A phenylalanine stands out from a largely hydrophobic helix of the target, a DUF3592 domain-containing protein from Sphingobacteriaceae, and a 65-residue minibinder gathers side chains around its ring. Every structure described here is computed, and every gain, loss or unchanged result is likewise an estimate rather than a measurement.

Target sequence: MSKKRKRGGDPIFGNWKIHLGTILILFLVGRFIYGASEKTIENYRLANNGKLSNGIVTSRMKVGGKGTISIEYSFQVNHVKYIGQTTNEGYEIGDSLYVIYLPKKPMINRSYTFIKKNYTTHIAP

Starting binder: EEYDQDELLKDFFSKLFKTLKYYRSGGGGEELLDFFAIFKDDNYYNQLEDAMSNFFFRVFIKRRQ

Folding the sequences together gives this model.
Amino acid sequence: MSKKRKRGGDPIFGNWKIHLGTILILFLVGRFIYGASEKTIENYRLANNGKLSNGIVTSRMKVGGKGTISIEYSFQVNHVKYIGQTTNEGYEIGDSLYVIYLPKKPMINRSYTFIKKNYTTHIAP
Amino acid sequence: EEYDQDELLKDFFSKLFKTLKYYRSGGGGEELLDFFAIFKDDNYYNQLEDAMSNFFFRVFIKRRQ
Repeated sequence: MSKKRKRGGDPIFGNWKIHLGTILILFLVGRFIYGASEKTIENYRLANNGKLSNGIVTSRMKVGGKGTISIEYSFQVNHVKYIGQTTNEGYEIGDSLYVIYLPKKPMINRSYTFIKKNYTTHIAP
Repeated sequence: EEYDQDELLKDFFSKLFKTLKYYRSGGGGEELLDFFAIFKDDNYYNQLEDAMSNFFFRVFIKRRQ
């Protein structure tokens, strides 16, 4: 026989702020998880179906004022220029690096060193 | 600065659970704002997202070697 669940009223006003804050925290965590999942899928596709190109570092800039260096690079696919970014790698402007990209969407690209290190069965270096 | 990925994930989730516990115990919004500050630190957040992404790959996608 199905049983009835007890029904209790929580103090609506006393719990409202706690529930709102909890939802906000979970929303931010959810955004984080979603972003990480999307990046995982992109990196996995790059590792399995990516193609290599030679890229050239075009810019170095500080990000966040903490000494983190963001590296911007450019590369070409079928004479169309694409741009990508990587951080915490020791490149200088004018350096070459291998870029791995999705042939159907070269906007989705990463440093080959990053993908090789983190998204293959081979252990880096 | 480069962070160890496993340590970074442990640190983030420790901060998350601490913030939830304190806030739900009647703590002020100050802890909530401190947690939000994590999402504004680009270096920390980017490395955290990369660490979480690599963890997802190892756990849910990577074939055994």

That ring is the target's Phe32, surrounded by binder residues Phe12, Tyr45, Leu48 and Met52. The binder's first two helices cover the target from Lys17 to Phe32, while its third runs past Ala36, Lys39 and Thr40 toward Tyr44 and the loop residue Tyr119. Each mutant is made from, and compared with, the best design so far, called the template.

## Mutant 1: M52Q

M52Q leaves predicted binding essentially unchanged. In the binder's third helix, Met52 lies against the target's Phe32, Ile33 and Ala36. Glutamine, polar but similar in length, gives up Ile33 and still reaches Phe32 and Ala36, which may be enough here. The starting design remains the template.

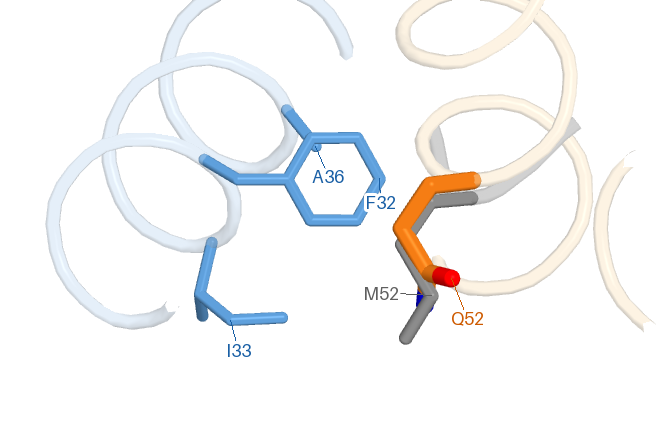
M52Q, with the old side chain in gray, the new one in orange and target residues Phe32, Ile33 and Ala36 in blue. Throughout, dashed lines are the polar contacts of just the one model drawn; some don't hold up in repeat predictions, and the text doesn't count them.

## Mutant 2: S53F

S53F causes a large predicted loss. Ser53, in the third helix, touches the target's Lys39 and hydrogen-bonds to its Thr40 and Tyr119, partly through the binder backbone. The mutant cannot be placed reliably on the target. Where the backbone approaches this closely, there is probably no room for a phenyl ring.

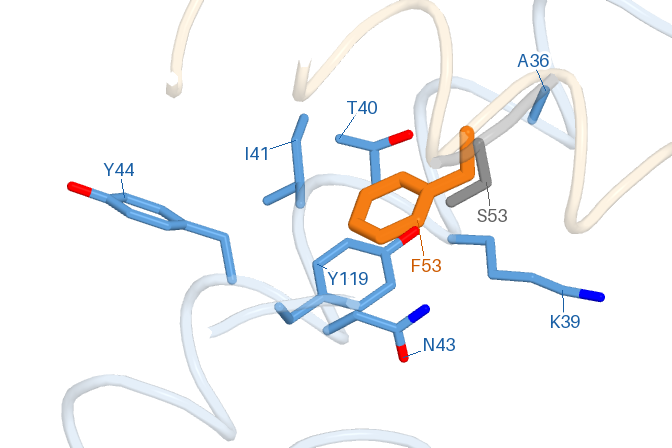
S53F laid onto the template's pose, with target residues including Ala36, Lys39, Thr40 and Tyr119.

## Mutant 3: F56W

With F56W, the result is a predicted loss. One turn further along the third helix, Phe56 rests on the target's Ile33, Ala36, Ser37 and Thr40. Tryptophan retains only Ala36 and Thr40, suggesting that the larger indole cannot settle as fully onto this patch.

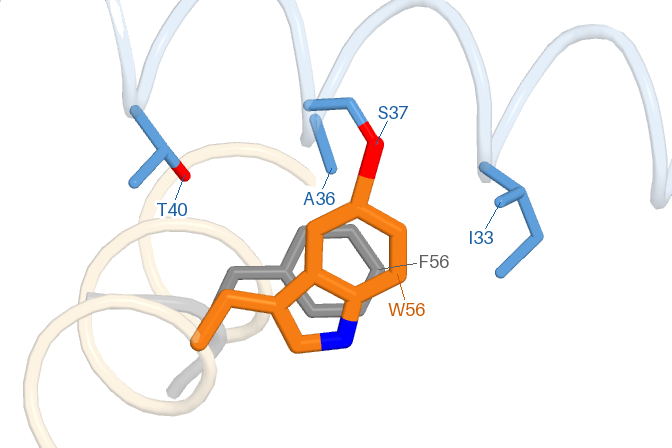
F56W beside target residues Ile33, Ala36, Ser37 and Thr40.

## Mutant 4: K21Y

K21Y brings a predicted gain. Neither lysine nor tyrosine at this first-helix position makes a lasting contact with the target. Elsewhere, binder Gln47 now meets target Thr68, and binder Phe57 meets target Asn118. The effect may be indirect, although the contacts do not show how it arises. This mutant becomes the template.

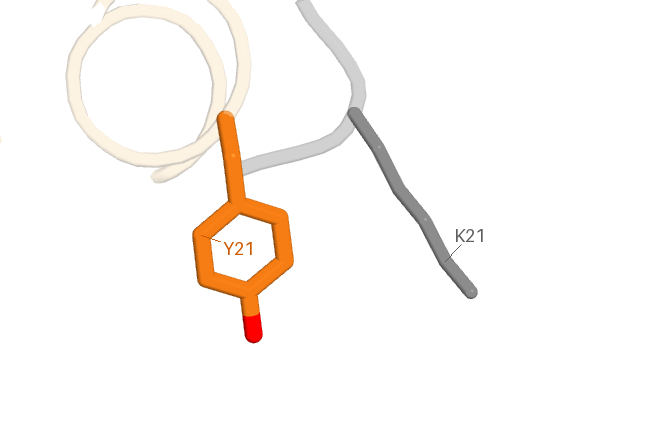
K21Y on the binder, with no target residue near enough to be drawn.

## Mutant 5: F56K

F56K produces a large predicted loss. Lysine abandons the patch from Ile33 to Thr40 that phenylalanine covers and only grazes the target's Asn118. Hydrogen bonds from binder Ser53 and the Asn54 backbone to target Tyr119 also disappear. A flexible, charged side chain seems unable to replace a ring that helps hold this part of the helix in position.

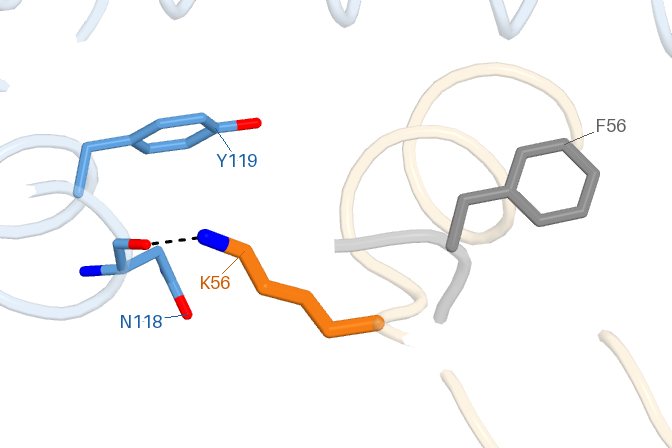
F56K with the template binder laid onto the new pose, near target residues Asn118 and Tyr119.

## Mutant 6: I61L

For I61L, the prediction is a loss. Near the end of the third helix, isoleucine and leucine both lean on the target's Tyr44. The two are equal in size and differ in branching, so fine shape may matter, but the contacts alone do not explain the result.

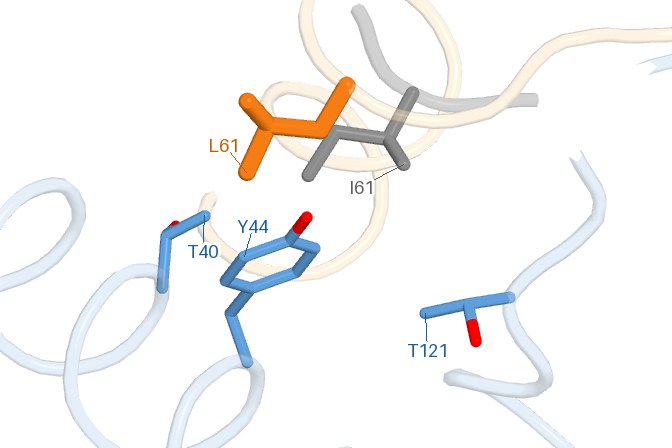
I61L with target residues Thr40, Tyr44 and Thr121.

## Mutant 7: E49F

E49F leads to a large predicted loss. Glu49, in the third helix, lies along the target's Phe32, Gly35 and Ala36 and forms a salt bridge with its Lys39. With phenylalanine, no dependable bound arrangement emerges. The ring cannot pair with lysine as a carboxylate does and may also crowd the target helix; either could contribute.

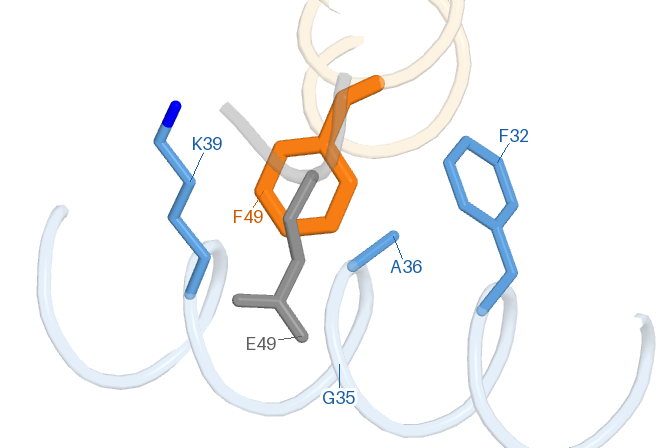
E49F with target residues Phe32, Gly35, Ala36 and Lys39.

## Mutant 8: F39H

The change F39H gives a predicted loss. In the template, Phe39 of the binder's second helix spans the target's Leu28 and Phe32, whereas histidine reaches only Leu28. Its smaller, more polar ring probably covers these hydrophobic side chains less well.

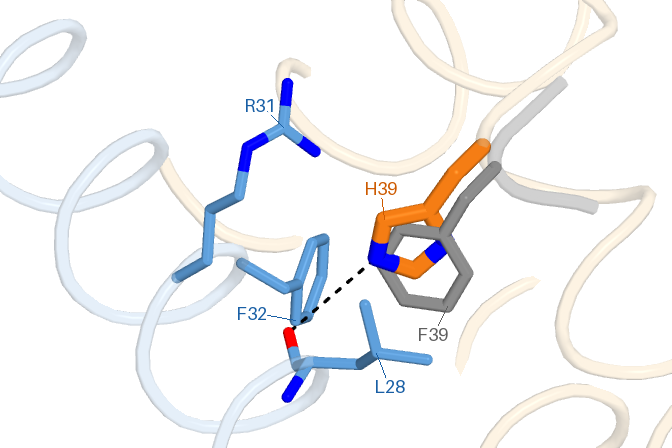
F39H next to target residues Leu28, Arg31 and Phe32.

## Mutant 9: F56Y

F56Y results in a large predicted loss. Of the target residues beneath Phe56, tyrosine keeps only Thr40, and the backbones of binder Ser53 and Asn54 lose their hydrogen bonds to target Tyr119. The added hydroxyl probably lacks room or a polar partner and displaces the ring. Together with the tryptophan and lysine mutants, this suggests a site closely matched to an unsubstituted phenyl group.

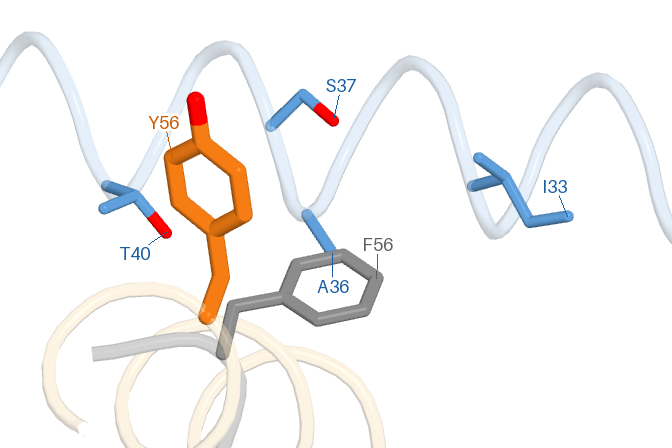
F56Y with target residues Ile33, Ala36, Ser37 and Thr40.

## Mutant 10: L16K + F35M + E49F

Combining L16K + F35M + E49F yields a large predicted loss. In the template, binder Leu16 and Phe35 touch target Val29 and Ile25, respectively, while binder Glu49 pairs with target Lys39. The mutant's position on the target is uncertain. Lysine is an unlikely partner for valine, but E49F alone already gives a large loss, so the other changes cannot be judged.

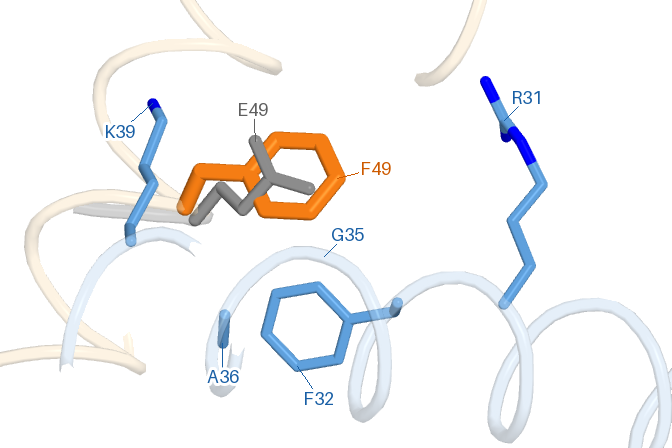
E49F in the combined mutant, laid onto the template's pose beside target residues Arg31, Phe32, Gly35, Ala36 and Lys39.

## Mutant 11: Y3M

Y3M is predicted to be neutral. Tyr3, in the binder's N-terminal loop, sits against the target's Asn88, while methionine merely brushes that residue and Lys66. This peripheral contact appears to contribute little, and the template keeps its tyrosine.

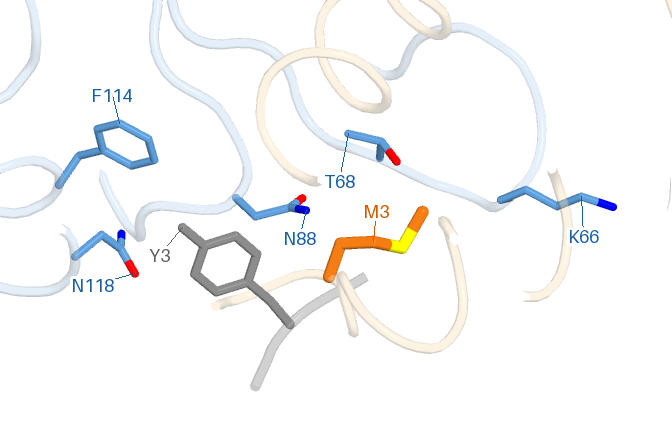
Y3M with target residues including Lys66, Thr68 and Asn88.

## Mutant 12: F39E

From F39E comes a large predicted loss. Glutamate trades the ring's contacts with target Leu28 and Phe32 for a salt bridge to target Arg31. Meanwhile, binder Phe35 picks up target Val29, and binder Phe57 leaves target Thr121. As with histidine, reduced hydrophobic cover is the likely cost, and the new charge pair apparently cannot repay it.

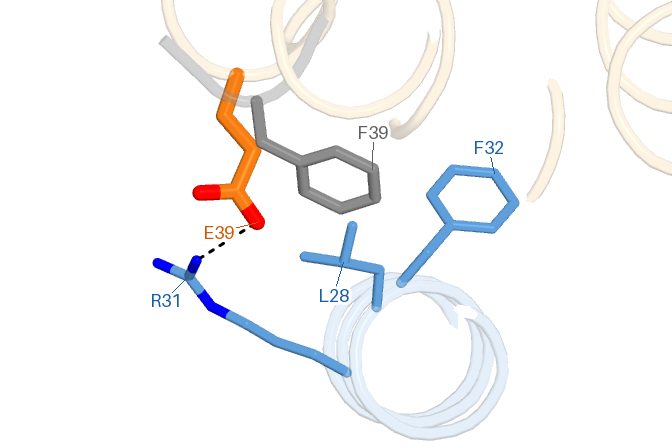
F39E among target residues Leu28, Arg31 and Phe32.

## Mutant 13: F35A + M52L + F57E

F35A + M52L + F57E shows a large predicted loss. In the template, binder Phe35 meets the target at Ile25, Met52 meets it at Phe32 and Ala36, and Phe57 at Tyr44, Asn118, Tyr119 and Thr121. No trustworthy complex is obtained for the mutant. Removing aromatic surface from distant parts of the interface is a plausible cause, but no single change can be blamed.

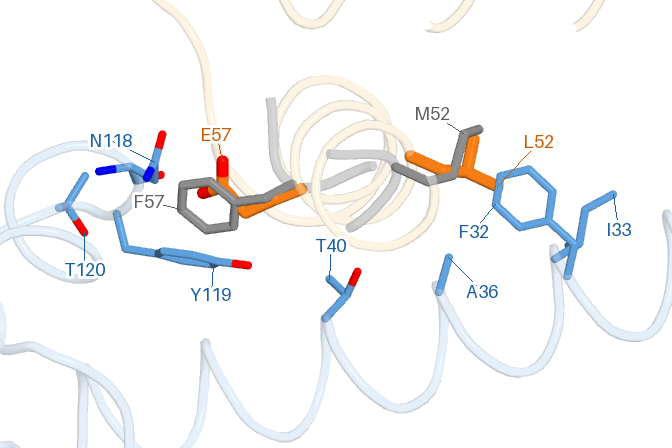
M52L + F57E with target residues including Phe32, Ala36, Asn118 and Tyr119.

## Mutant 14: S53T

S53T incurs a large predicted loss. Threonine preserves most of serine's contacts, including a hydrogen bond to target Tyr119, but loses the backbone bond to that residue. Other contacts shift: binder Phe12 leaves target Phe32, for example, while binder Asn43 gains a hydrogen bond to target Thr68. The extra methyl group may disturb the close approach of the helices, and branching at the beta carbon is also generally unfavorable within a helix.

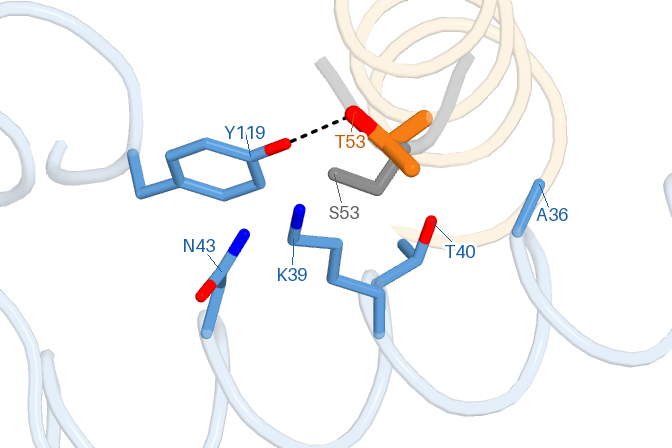
S53T with target residues Ala36, Lys39, Thr40, Asn43 and Tyr119.

## Mutant 15: S53A

With S53A, there is a predicted gain. Alanine still touches the target's Ala36 and Lys39 and keeps the backbone hydrogen bonds to its Thr40 and Tyr119. The serine side chain's bond to Tyr119 is gone, as is the packing of binder Gln47 against target Thr68. Set beside phenylalanine and threonine, this suggests that small size matters more than a hydroxyl, and alanine's preference for helices may help too. S53A joins K21Y in the template.

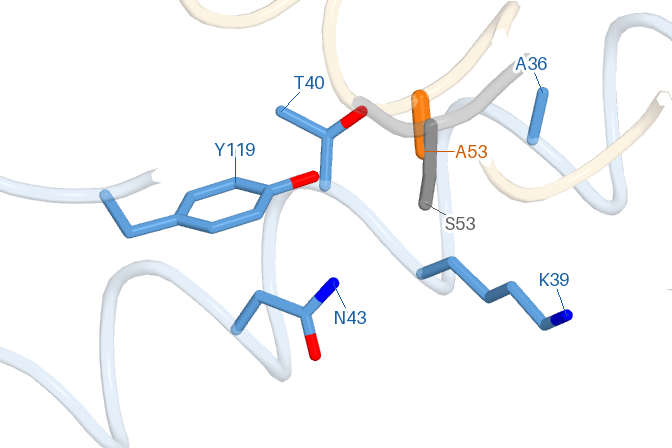
S53A beside target residues Ala36, Lys39, Thr40, Asn43 and Tyr119.

## Mutant 16: E1D + D11E + S25K

E1D + D11E + S25K gives a predicted gain. At the binder's N-terminus, Glu1 skims the target's Asn88 and Glu89, whereas Asp1 has no persistent partner. Positions 11 and 25, in the first helix, make no stable target contact before or after. The contacts therefore leave the gain unexplained, and no change can be credited individually. All three are carried forward.

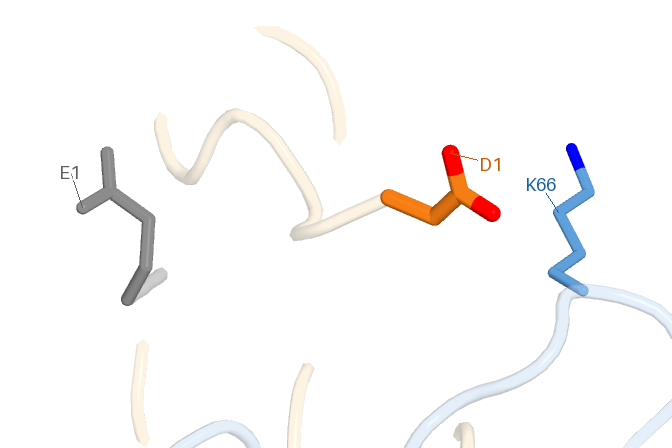
E1D with the template binder laid onto the new pose, near target residue Lys66.

## The resulting design

The best design overall carries E1D + D11E + K21Y + S25K + S53A. It shows a large predicted gain over the starting binder, and its interface is modelled with confidence.

Final binder: DEYDQDELLKEFFSKLFKTLYYYRKGGGGEELLDFFAIFKDDNYYNQLEDAMANFFFRVFIKRRQ

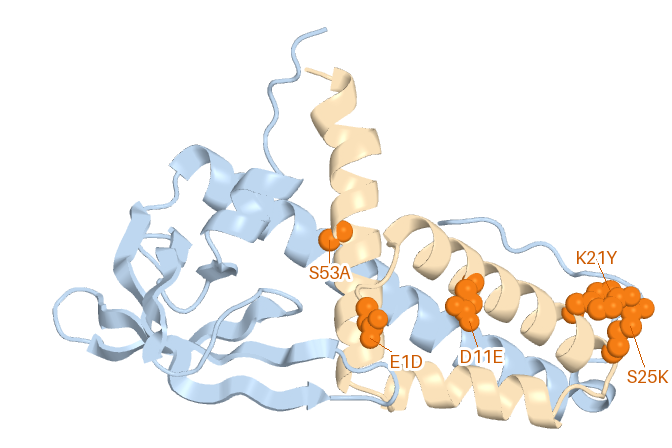
The whole final complex, with the target in pale blue, the binder in pale orange and side chains that differ from the start as orange spheres.

Against this target, the predictions favor a binder that covers the hydrophobic helix and draws close to Thr40 and Tyr119. In the modelled complex, binder Leu16, Leu20, Leu32, Phe35 and Phe36 cover the target's Ile25, Leu28 and Val29, while binder Phe12, Tyr45, Leu48 and Met52 surround its Phe32. Of these, only position 52 is tested alone, and it tolerates glutamine. At binder position 39, facing target Leu28, phenylalanine is favored over histidine or glutamate.

Along the binder's third helix, the predictions favor glutamate at 49 to pair with target Lys39, alanine at 53 to let the backbone approach, phenylalanine at 56 to cover the target from Ile33 to Thr40, and isoleucine over leucine at 61 beside target Tyr44. Binder Asn54 and Phe57 complete the contact with target Tyr119. The predictions argue against bulk or branching at 53, an enlarged, hydroxylated or charged side chain at 56, and trading hydrophobic contact for a salt bridge at 39. Apart from S53A, the predicted gains come from positions with little or no target contact, which favors preserving the central interface while varying the residues outside it.